# Mutating an antibody Fv against SpoVG

The target is the putative septation protein SpoVG from Heliobacterium modesticaldum.

Target sequence: MTITDVRVRKVNLEGKMKAIVSVTFDNAFVVHDVKVVEGQKGLFVAMPSRRTPEGEYRDIAHPISAKAREQISVAVLNAYQEALASAIA

Starting heavy and light chains, each numbered sequentially: VH: EVQLVQSGAEVKKPGESLKISCKGSGYTFTRYWIGWVRQMPGKGLEWMGDIQPGNSKTYYSEKFKVQVTISADKSISTAYLQWSSLKASDTAMYYCARIGSMGQGIMVYWGQGTLVTVSS VL: DIVMTQTPLSLSVTPGQPASISCRSSQSLVTEYRGSQLHWYLQKPGQSPQLLIYEVSNREEGVPDRFSGSGSGTDFTLKISRVEAEDVGVYYCMQGVGAPSTFGQGTKVEIK

Predicted structure:
């Protein structure tokens, strides 16, 4: 599985939700609504999710291996940092 | 691939200082928090604290924050756990683990453990 | 610190029978944008801990589907549908919400 495109759709300068990102795999499959979020221990990547009636977040799509989690996190956070730098400049 | 390699076993006397290490390789060291976990002989896992090597931000479990110092040297991709004055009650296995995805608390990669024995 | 309480602390199971381990937190583990930060680890005899389940119900790669997690808020359960000899060890729940994280006391699972 190869990430072939990362597109930052929106950058928020304020609030916990910092960016909305689309990730394309193998030039064939796109996951929308990947988010960059500021947590207590720094930025993290959140997969697209829906809320249950109890208020829990449940991922619609998610990586199932450590390697995949790392690939997605690195690619998304790098794209965010580049987009952030452009938005500030 | 991703590896965490800990320093070797230690046999110490009460009152001595000790600094044990956890060297990360196969990944960008400053990107992930490193946690330290104690396991006393025959006992369960205890979270001691963690560090972000990129900025040295550290959180300690209340039980341990006076007992140990957690530090990192990002230039050599190494995290440390340190005592200024060991007690016999510090006899335990100590593990480091890489915390996944910037603070998720998901730990797939663990060190092999460092056995510390403190006795007269 | 968030206190994590496991029950039972010890469990002796006939091979092929189900097992169930409960974990309760002193505070809600619900978070925004991702699942509740409740994780399960197994430490087999003589080994470093290994991740079984993250965010309540997601199995880590290589974990058999006889392991399942459930729960919400402060109450969580790990189930093994059919215990096998390789499942022997100590199971820990762990929260990733607070700073610091904390483990439960552990549940030792044995085959009888």
């Amino acid at each position: 599985m190869t990430i072939t495109d990362v597109r930052v759709r929106k950058v928020n300068l304020e609030g916990k939700m910092k960016a909305i990102v689309s990730v394309t795999f193998d030039n064939a499959f796109v996951v929308h609504d990947v988010k960059v979020v500021e947590g207590q221990k720094g930025l993290f990547v959140a997969m697209p999710s829906r809320r249950t009636p109890e208020g829990e977040y449940r991922d619609i799509a998610h990586p199932i291996s450590a390697k995949a989690r790392e690939q997605i996190s690195v690619a998304v956070l790098n794209a965010y940092q580049e987009a952030l730098a452009s938005a500030i400049a | 691939e991703v590896q965490l390699v800990q320093s070797g076993a230690e046999v110490k006397k009460p009152g001595e200082s000790l600094k044990i290490s956890c060297k990360g390789s196969g990944y960008t060291f400053t990107r992930y928090w490193i946690g330290w976990v104690r396991q006393m002989p025959g006992k369960g896992l205890e979270w001691m604290g963690d560090i972000q090597p990129g900025n040295s931000k550290t959180y300690y479990s209340e039980k341990f924050k006076v007992q140990v110092t957690i530090s990192a040297d990002k230039s050599i991709s190494t995290a440390y756990l340190q005592w200024s004055s060991l007690k016999a009650s510090d006899t335990a296995m100590y593990y480091c683990a890489r915390i996944g995805s910037m603070g998720q608390g998901i730990m797939v990669y663990w060190g092999q453990g460092t056995l510390v024995t403190v006795s007269s | 610190d968030i206190v994590m309480t496991q029950t039972p602390l010890s469990l002796s199971v006939t091979p092929g029978q189900p097992a169930s381990i409960s974990c309760r937190s002193s505070q809600s583990l619900v978070t925004e944008y991702r699942g509740s930060q409740l994780h399960w680890y197994l430490q087999k005899p003589g080994q470093s801990p290994q991740l079984l389940i993250y965010e309540v119900s997601n199995r880590e790669e290589g974990v058999p589907d006889r392991f399942s997690g459930s729960g919400s808020g402060t109450d969580f359960t790990l189930k093994i549908s059919r215990v096998e000899a390789e499942d022997v060890g100590v199971y820990y729940c762990m929260q990733g919400v607070g700073a610091p994280s904390t483990f439960g006391q552990g549940t030792k699972v044995e085959i009888k």

All structures here, and all verdicts on whether binding rises, falls or holds, are computed rather than measured.

## Variant 1: light R34A

Light Arg34, in CDR-L1, lies against target Phe44. When R34A is applied, binding should strengthen, and this variant becomes the parent, the design on which we build and compare.

Alanine still meets Phe44. Heavy Ser101 trades its hydrogen bond to target Ser73 for a backbone bond with Val45, and light Glu32 loses its salt bridge to target Lys16. The benefit may come from this wider resettling more than from alanine itself.

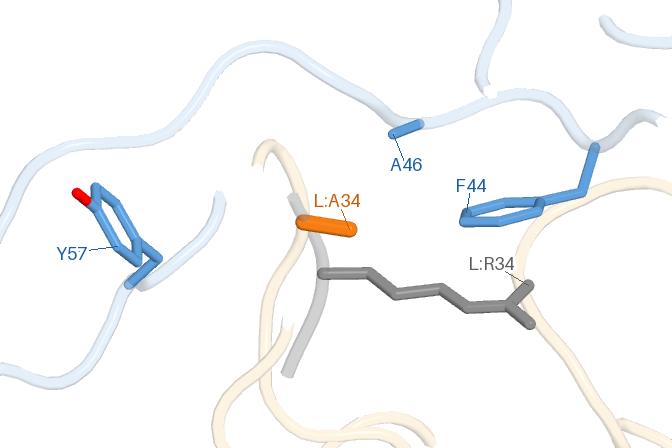
Light R34A near target Phe44, Ala46 and Tyr57, with the old side chain gray, the new one orange and target residues blue. These views use one predicted model apiece and draw its polar contacts as dashes; the text counts only contacts that most of the models share.

## Variant 2: light N58K

Light Asn58, in CDR-L2, hydrogen-bonds to target Asp59 and rests against His62. The prediction is that N58K strengthens binding slightly, so it joins the parent.

Lysine keeps the His62 contact and forms a salt bridge with Asp59. A positive charge plausibly suits this spot, since the starting design places the acidic light Glu55 near the same aspartate.

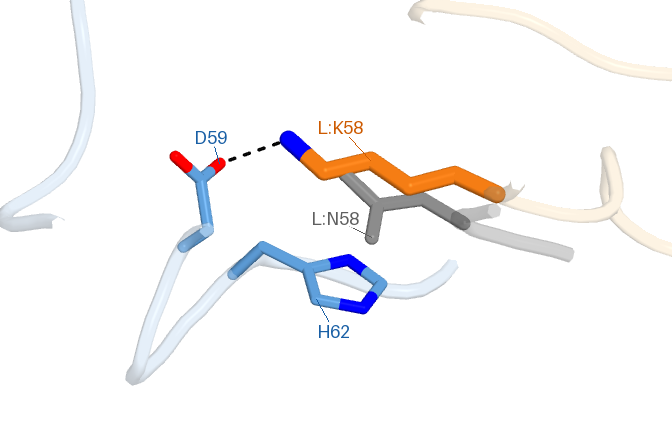
Light N58K with target Asp59 and His62.

## Variant 3: light Y33F

Light Tyr33, in CDR-L1, touches target Met17 and Lys35. If we introduce Y33F, we expect roughly steady binding, and the parent stays.

Phenylalanine keeps Met17 but lets go of Lys35, while light Thr31 reaches target Phe44. The tyrosine hydroxyl appears dispensable.

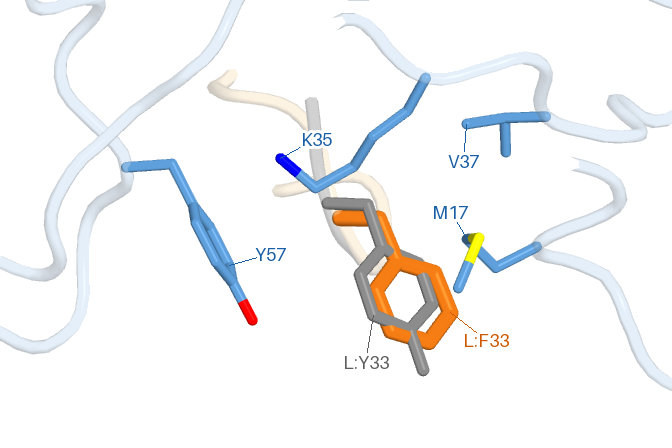
Light Y33F among target Met17, Lys35, Val37 and Tyr57.

## Variant 4: light G98E

Light Gly98, in CDR-L3, only grazes target Gln40. Variant G98E is modelled as a compromised binder and is dropped.

Glutamate engages Gln40 no better, and contacts elsewhere lapse, including light Ala34 with target Phe44. A charge brought to the interface without a partner may be the cost.

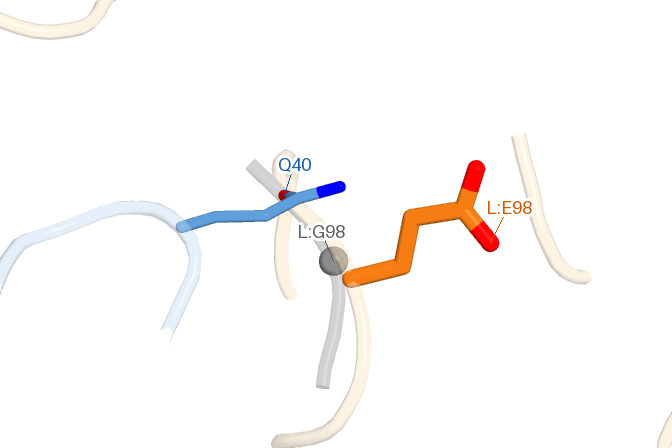
Light G98E beside target Gln40.

## Variant 5: heavy Q104H

Heavy Gln104, in CDR-H3, leans on target Phe44. With Q104H, the predicted association deteriorates, so we keep glutamine.

Histidine retains Phe44, reaches target Gly39 and Lys41, and hydrogen-bonds to the Lys41 backbone. However, heavy Trp33 loses its hold on that lysine, and heavy Asp50 fits against it less closely. The new contacts may simply displace useful old ones.

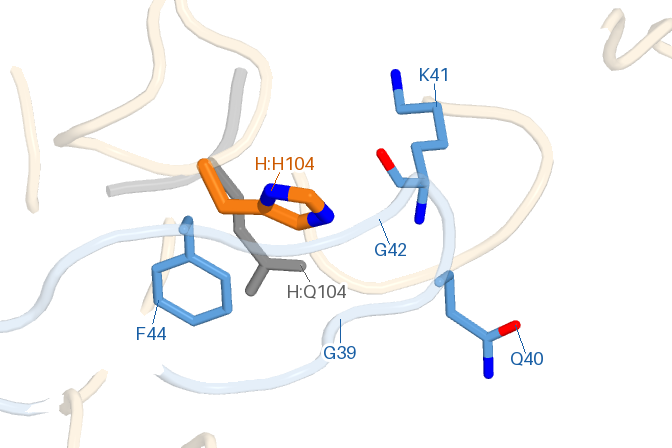
Heavy Q104H with target Gly39, Gln40, Lys41 and Phe44.

## Variant 6: heavy V108D, light T31A and light G35P

All three old residues sit at the fringe: heavy Val108 in CDR-H3 near target Ala66 and Arg69, and light Thr31 and Gly35 in CDR-L1 near target Tyr57, the glycine also near Glu56. When V108D, T31A and G35P are applied, binding should persist about unchanged. The parent stays.

Heavy Asp108 forms a salt bridge with target Arg69, light Pro35 settles against target Tyr57 and Asp59, and light Ala31 remains peripheral. Heavy Trp33 releases target Lys41, so gains and losses may cancel.

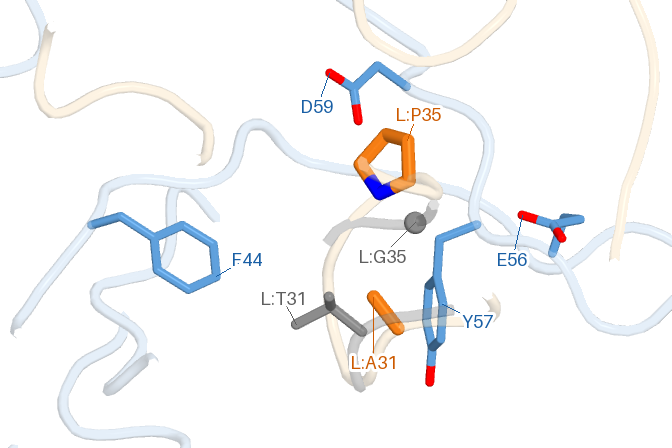
Light G35P and T31A with target Phe44, Glu56, Tyr57 and Asp59.

## Variant 7: heavy D50W, R98Y and Q104H

Heavy Asp50 in CDR-H2 and Arg98 in CDR-H3 form salt bridges with target Lys41 and Glu70, respectively, while heavy Gln104 touches target Phe44. Our expectation is that D50W, R98Y and Q104H together leave binding about the same, and none is kept.

Tryptophan lies against Lys41, tyrosine hydrogen-bonds to Glu70, and histidine bonds to the target backbone at Gln40 and Lys41. Since Q104H alone is unfavorable, its companions seem to compensate, even without those salt bridges.

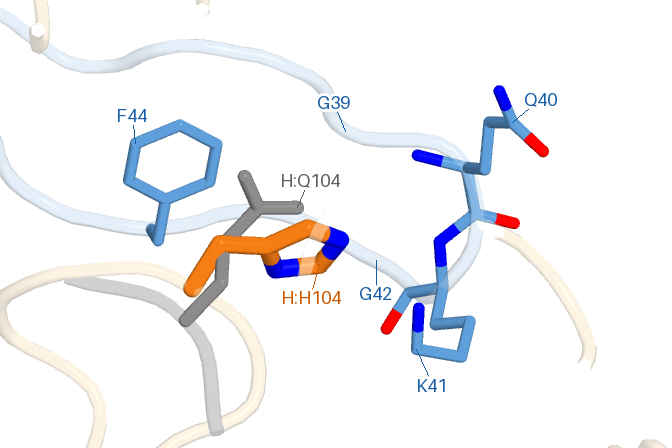
Heavy Q104H beside target Gly39 through Gly42 and Phe44.

## Variant 8: light A99T

Light Ala99, in CDR-L3, touches target Lys41 and hydrogen-bonds through its backbone to Gln40. If we introduce A99T, the computed result is looser binding, so alanine stays.

Threonine still engages both residues. Farther away, heavy Tyr32 loses its hydrogen bond to target Glu70, and heavy Met102 leaves target Ser73. The local contacts do not explain the decline.

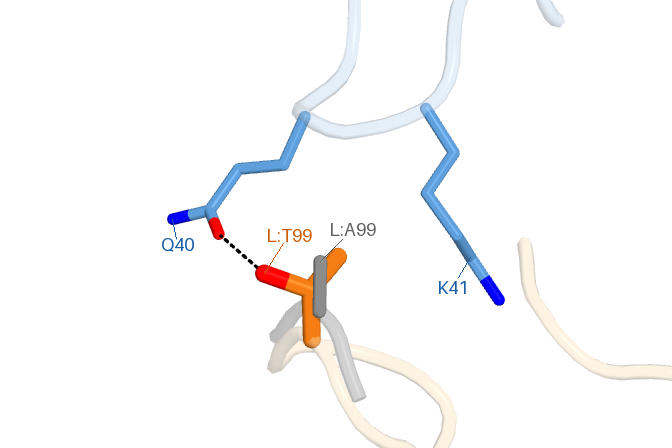
Light A99T with target Gln40 and Lys41.

## Variant 9: heavy R31N, M102G and G103S

Heavy Arg31, in CDR-H1, touches target Val74. In CDR-H3, heavy Met102 nestles among target Val45, Met47, Pro63, Arg69, Ile72 and Ser73, and heavy Gly103 pairs with the Val45 backbone. The variant with R31N, M102G and G103S is predicted to be a poorer binder and is set aside.

Heavy Asn31 finds no lasting partner and Gly102 vacates the pocket. Heavy Ser103 bonds instead to the target backbone from Lys41 to Leu43. The loop appears to slip along the target, though we cannot blame any single mutation.

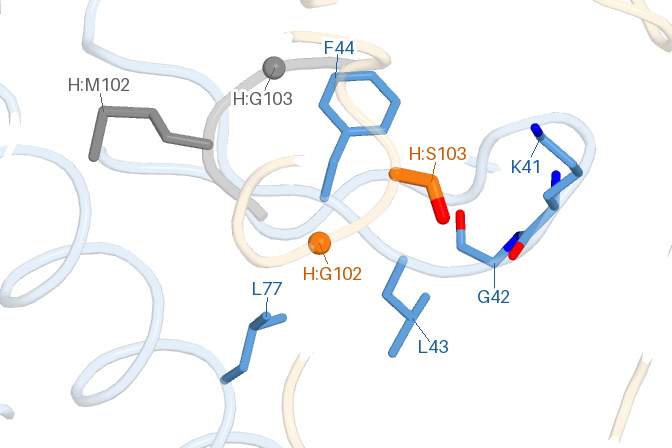
Heavy M102G and G103S near target Lys41 through Phe44 and Leu77, with the old binder overlaid on the new pose.

## Variant 10: heavy R31Y, Y32H and G103T

In CDR-H1, heavy Arg31 meets target Val74 and heavy Tyr32 hydrogen-bonds to target Glu70; heavy Gly103 pairs with target Val45. With R31Y, Y32H and G103T, the modelled association seems to deteriorate, and the parent stands.

Heavy Tyr31 keeps Val74 and adds a hydrogen bond to target Asn78, but histidine scarcely reaches Glu70 and threonine has no stable contact. Losing the hydrogen bonds from heavy positions 32 and 103 may outweigh the gain.

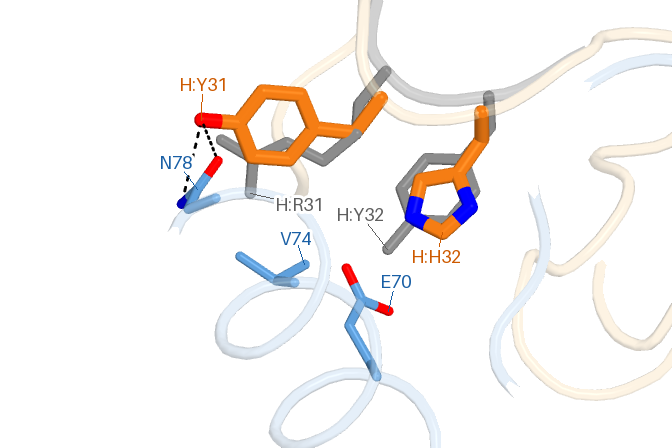
Heavy R31Y and Y32H with target Glu70, Val74 and Asn78.

## Variant 11: heavy M102F, heavy G103M and light G35Y

Heavy Met102 fills its pocket, heavy Gly103 bonds to target Val45, and light Gly35 skims target Glu56 and Tyr57. When M102F, G103M and G35Y are applied, binding should weaken greatly. We discard all three.

Phenylalanine occupies most of the pocket and bonds to the Val45 backbone, while tyrosine meets Tyr57. Heavy Met103 touches target Phe44 and Ala46 but loses glycine's backbone bond. Variants 9, 10 and 11 all replace this glycine, which suggests, without proving, that a side chain fits poorly there.

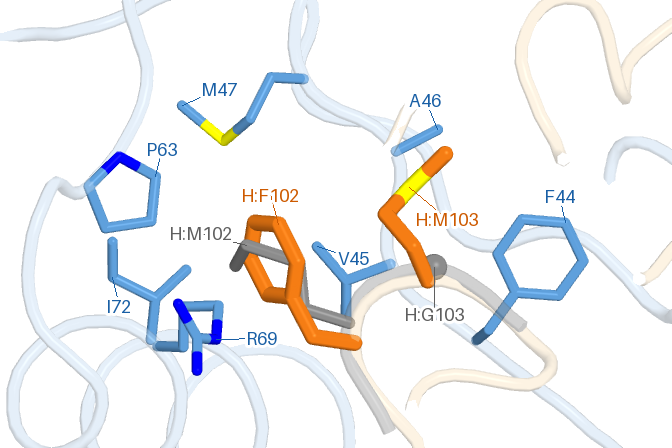
Heavy M102F and G103M with target Phe44 through Met47, Pro63, Arg69 and Ile72.

## Variant 12: heavy R31Y, heavy S101A and light G35P

Heavy Arg31 contacts target Val74, heavy Ser101 in CDR-H3 pairs with the target Val45 backbone, and light Gly35 hardly reaches target Glu56 and Tyr57. The prediction is that R31Y, S101A and G35P strengthen binding, and all three enter the parent.

Tyrosine and alanine preserve the old contacts, while proline adds close contact with target Tyr57 and Asp59 and may stiffen CDR-L1. Both R31Y and G35P appear in earlier combinations that bring no gain, so the credit here belongs to the set.

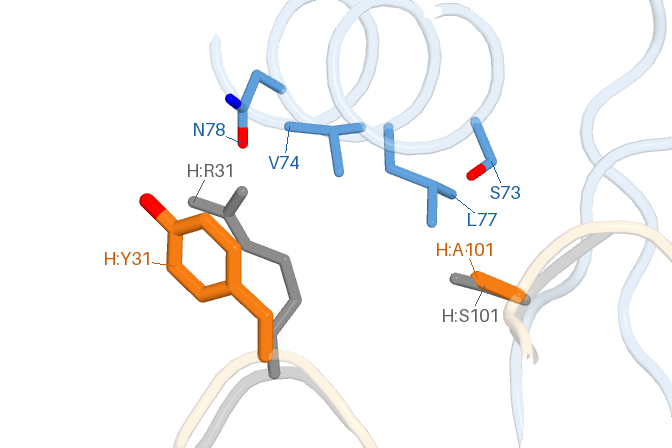
Heavy S101A and R31Y with target Ser73, Val74, Leu77 and Asn78.

## Variant 13: light A34R

Light Ala34 rests on target Phe44, and A34R restores the starting residue. If we introduce it, we expect steady binding, so the parent keeps alanine.

Arginine also touches Phe44. Heavy Ala101 and Gly103 lose their bonds to target Val45, while heavy Val108 and Tyr109 gain contact with target Ala66. Alanine's advantage in variant 1 apparently depends on the surrounding sequence.

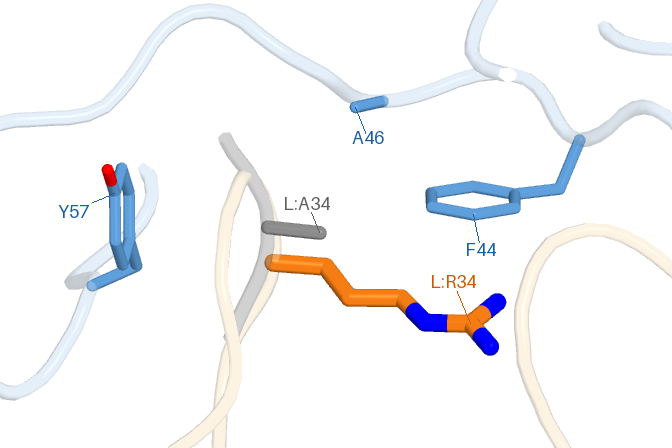
Light A34R near target Phe44, Ala46 and Tyr57.

## Variant 14: heavy Y32W, light E32M and light A99N

In this parent, heavy Tyr32 only brushes target Glu70 and Val74, and light Glu32, in CDR-L1, sits loosely by target Lys16, Val37 and Tyr57. Light Ala99 engages target Gln40 and Lys41. The variant with Y32W, E32M and A99N is modelled as equivalent to the parent and is not adopted.

Tryptophan closes onto Glu70 and Val74, methionine stays marginal, and asparagine keeps Lys41 but loses the Gln40 bond. These changes may offset each other.

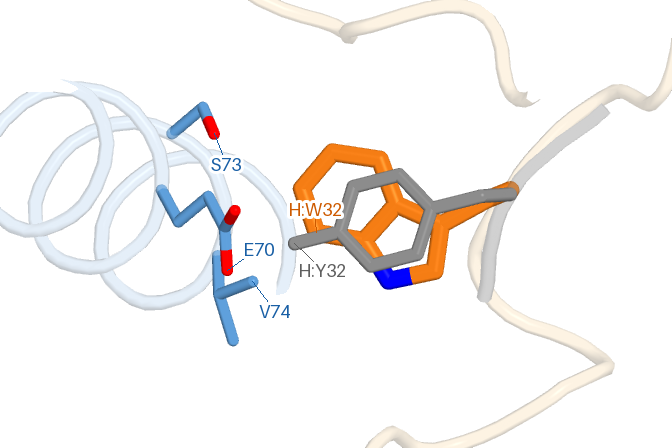
Heavy Y32W with target Glu70, Ser73 and Val74.

## Variant 15: light G98S

Light Gly98 lies just within reach of target Gln40. With G98S, the computed association seems to hold, and the parent is unchanged.

Serine makes equally little contact, although light Ser57 gains a hydrogen bond to target Arg58. A small neutral side chain appears acceptable where glutamate is not.

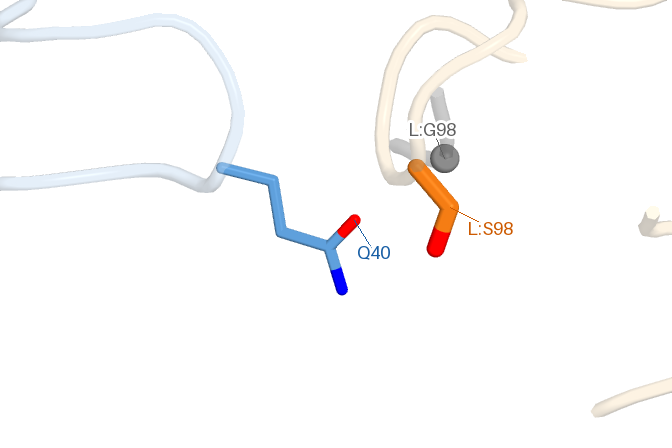
Light G98S beside target Gln40.

## Variant 16: light A34W

Light Ala34 offers only a methyl group to target Phe44. When A34W is applied, binding should remain about the same, so alanine stays.

Tryptophan spreads across target Met17, Val37, Phe44 and Ala46, but light framework residues Ser72 and Gly73 part from target Glu56. The hydrophobic patch seems to accept a large ring, perhaps at the price of contacts elsewhere.

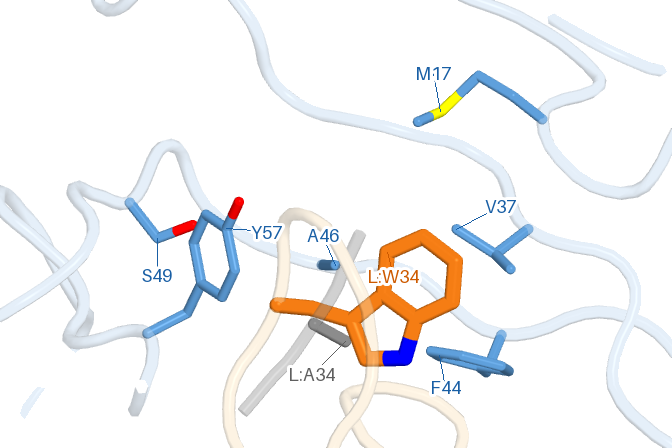
Light A34W among target Met17, Val37, Phe44 and Ala46.

## Variant 17: light G98T

Light Gly98, still at the edge of target Gln40, now becomes a branched residue. Our expectation is that G98T leaves binding essentially unchanged, and it is not carried forward.

Threonine does settle against Gln40, as does heavy Tyr59, without evident benefit. Glutamate's penalty therefore probably reflects its charge or length more than a need for glycine.

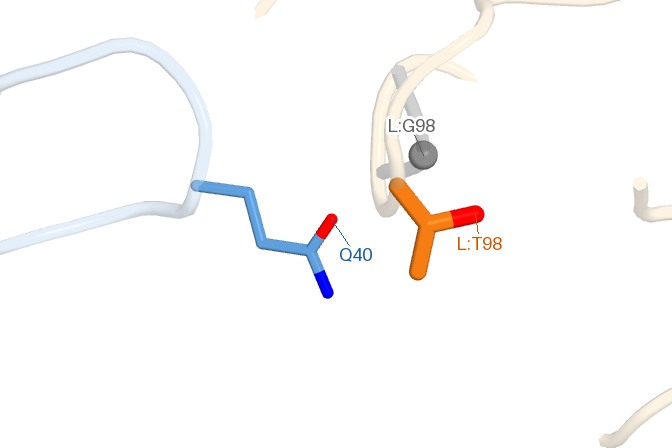
Light G98T beside target Gln40.

## Variant 18: heavy M102G

Heavy Met102 reaches between the target strand bearing Val45 and Met47 and the helix bearing Arg69, Ile72 and Ser73. If we introduce M102G alone, predicted binding is about steady. The parent retains methionine.

Glycine gives up the pocket and pairs with the backbone of target Leu43, while heavy Gly103 switches from target Val45 to Lys41. This alternative arrangement may compensate. Although the parents differ, it suggests that losing methionine does not by itself explain variant 9.

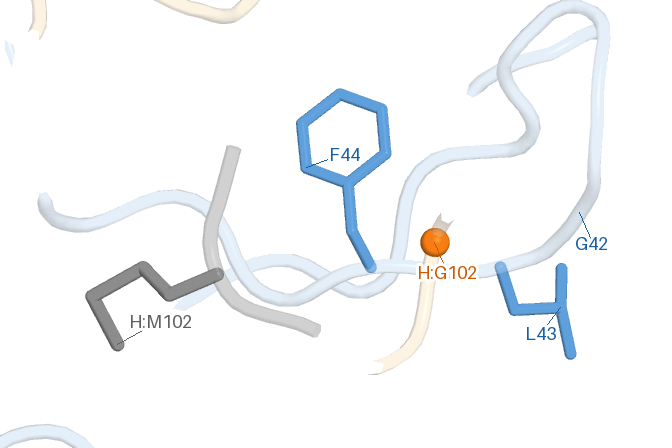
Heavy M102G near target Gly42, Leu43 and Phe44, with the old binder overlaid on the new pose.

## Variant 19: light P35N

Light Pro35 sits against target Tyr57 and Asp59. Variant P35N is predicted to be a compromised binder, so proline stays.

Asparagine touches target Arg58 and Asp59 and hydrogen-bonds to the Asp59 backbone, but leaves Tyr57. Light Ala99 also loses its bond to target Gln40. This single mutation supports a role for proline, probably through its rigidity or its fit against the aromatic ring.

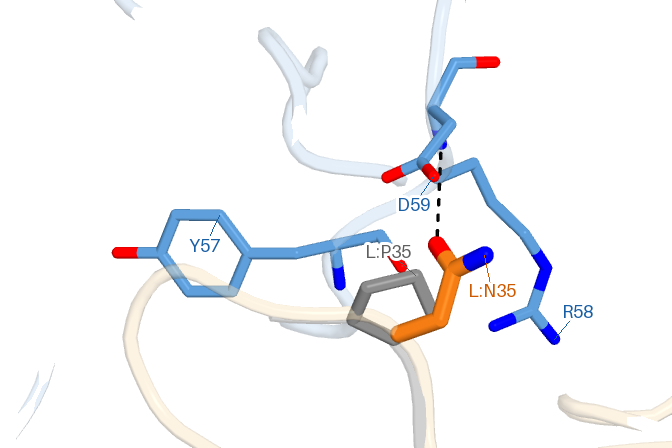
Light P35N with target Tyr57, Arg58 and Asp59.

## The resulting design

The best design overall is variant 12, which carries heavy R31Y and S101A with light R34A, G35P and N58K. It is predicted to bind far better than the start, and its interface is modelled with confidence.

Final sequences: VH: EVQLVQSGAEVKKPGESLKISCKGSGYTFTYYWIGWVRQMPGKGLEWMGDIQPGNSKTYYSEKFKVQVTISADKSISTAYLQWSSLKASDTAMYYCARIGAMGQGIMVYWGQGTLVTVSS VL: DIVMTQTPLSLSVTPGQPASISCRSSQSLVTEYAPSQLHWYLQKPGQSPQLLIYEVSKREEGVPDRFSGSGSGTDFTLKISRVEAEDVGVYYCMQGVGAPSTFGQGTKVEIK

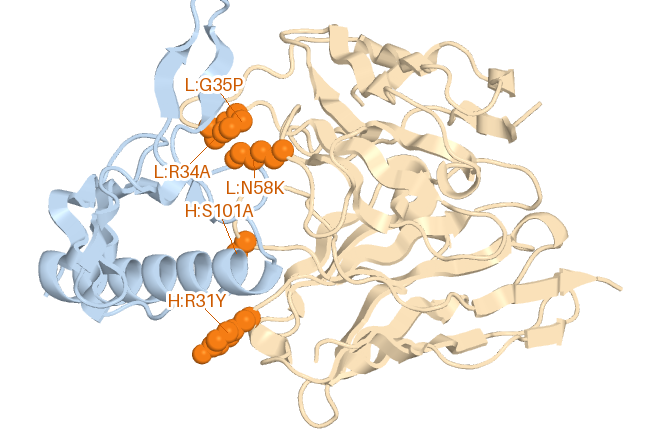
The whole final complex, with the target pale blue, the binder pale orange and side chains that differ from the start as orange spheres.

## What SpoVG wants from a binder

The predictions favor a CDR-H3 that pairs backbone to backbone with target Val45, using small residues: alanine at heavy 101 and glycine at heavy 103. Between them, heavy Met102 fills a largely hydrophobic pocket, although glycine is tolerated there. Heavy Gln104 covers target Phe44, and heavy Tyr31 covers target Val74.

On the light chain, they favor proline at 35 against target Tyr57 and, slightly, lysine at 58 opposite target Asp59. Light 33 accepts tyrosine or phenylalanine, and in the final setting light 34 accepts alanine, arginine or tryptophan. Complementary charges surround these contacts: heavy Asp50, heavy Arg98 and light Glu60 meet target Lys41, Glu70 and Arg69, respectively, though none is tested alone.

The predictions disfavor glutamate at light 98, threonine at light 99, asparagine at light 35 and histidine alone at heavy 104. Every variant that replaces heavy Gly103 also fares worse, always alongside other mutations. Extra bulk or an extra hydrogen bond often comes with losses elsewhere, so the predictions favor side chains that preserve the fit of the whole interface.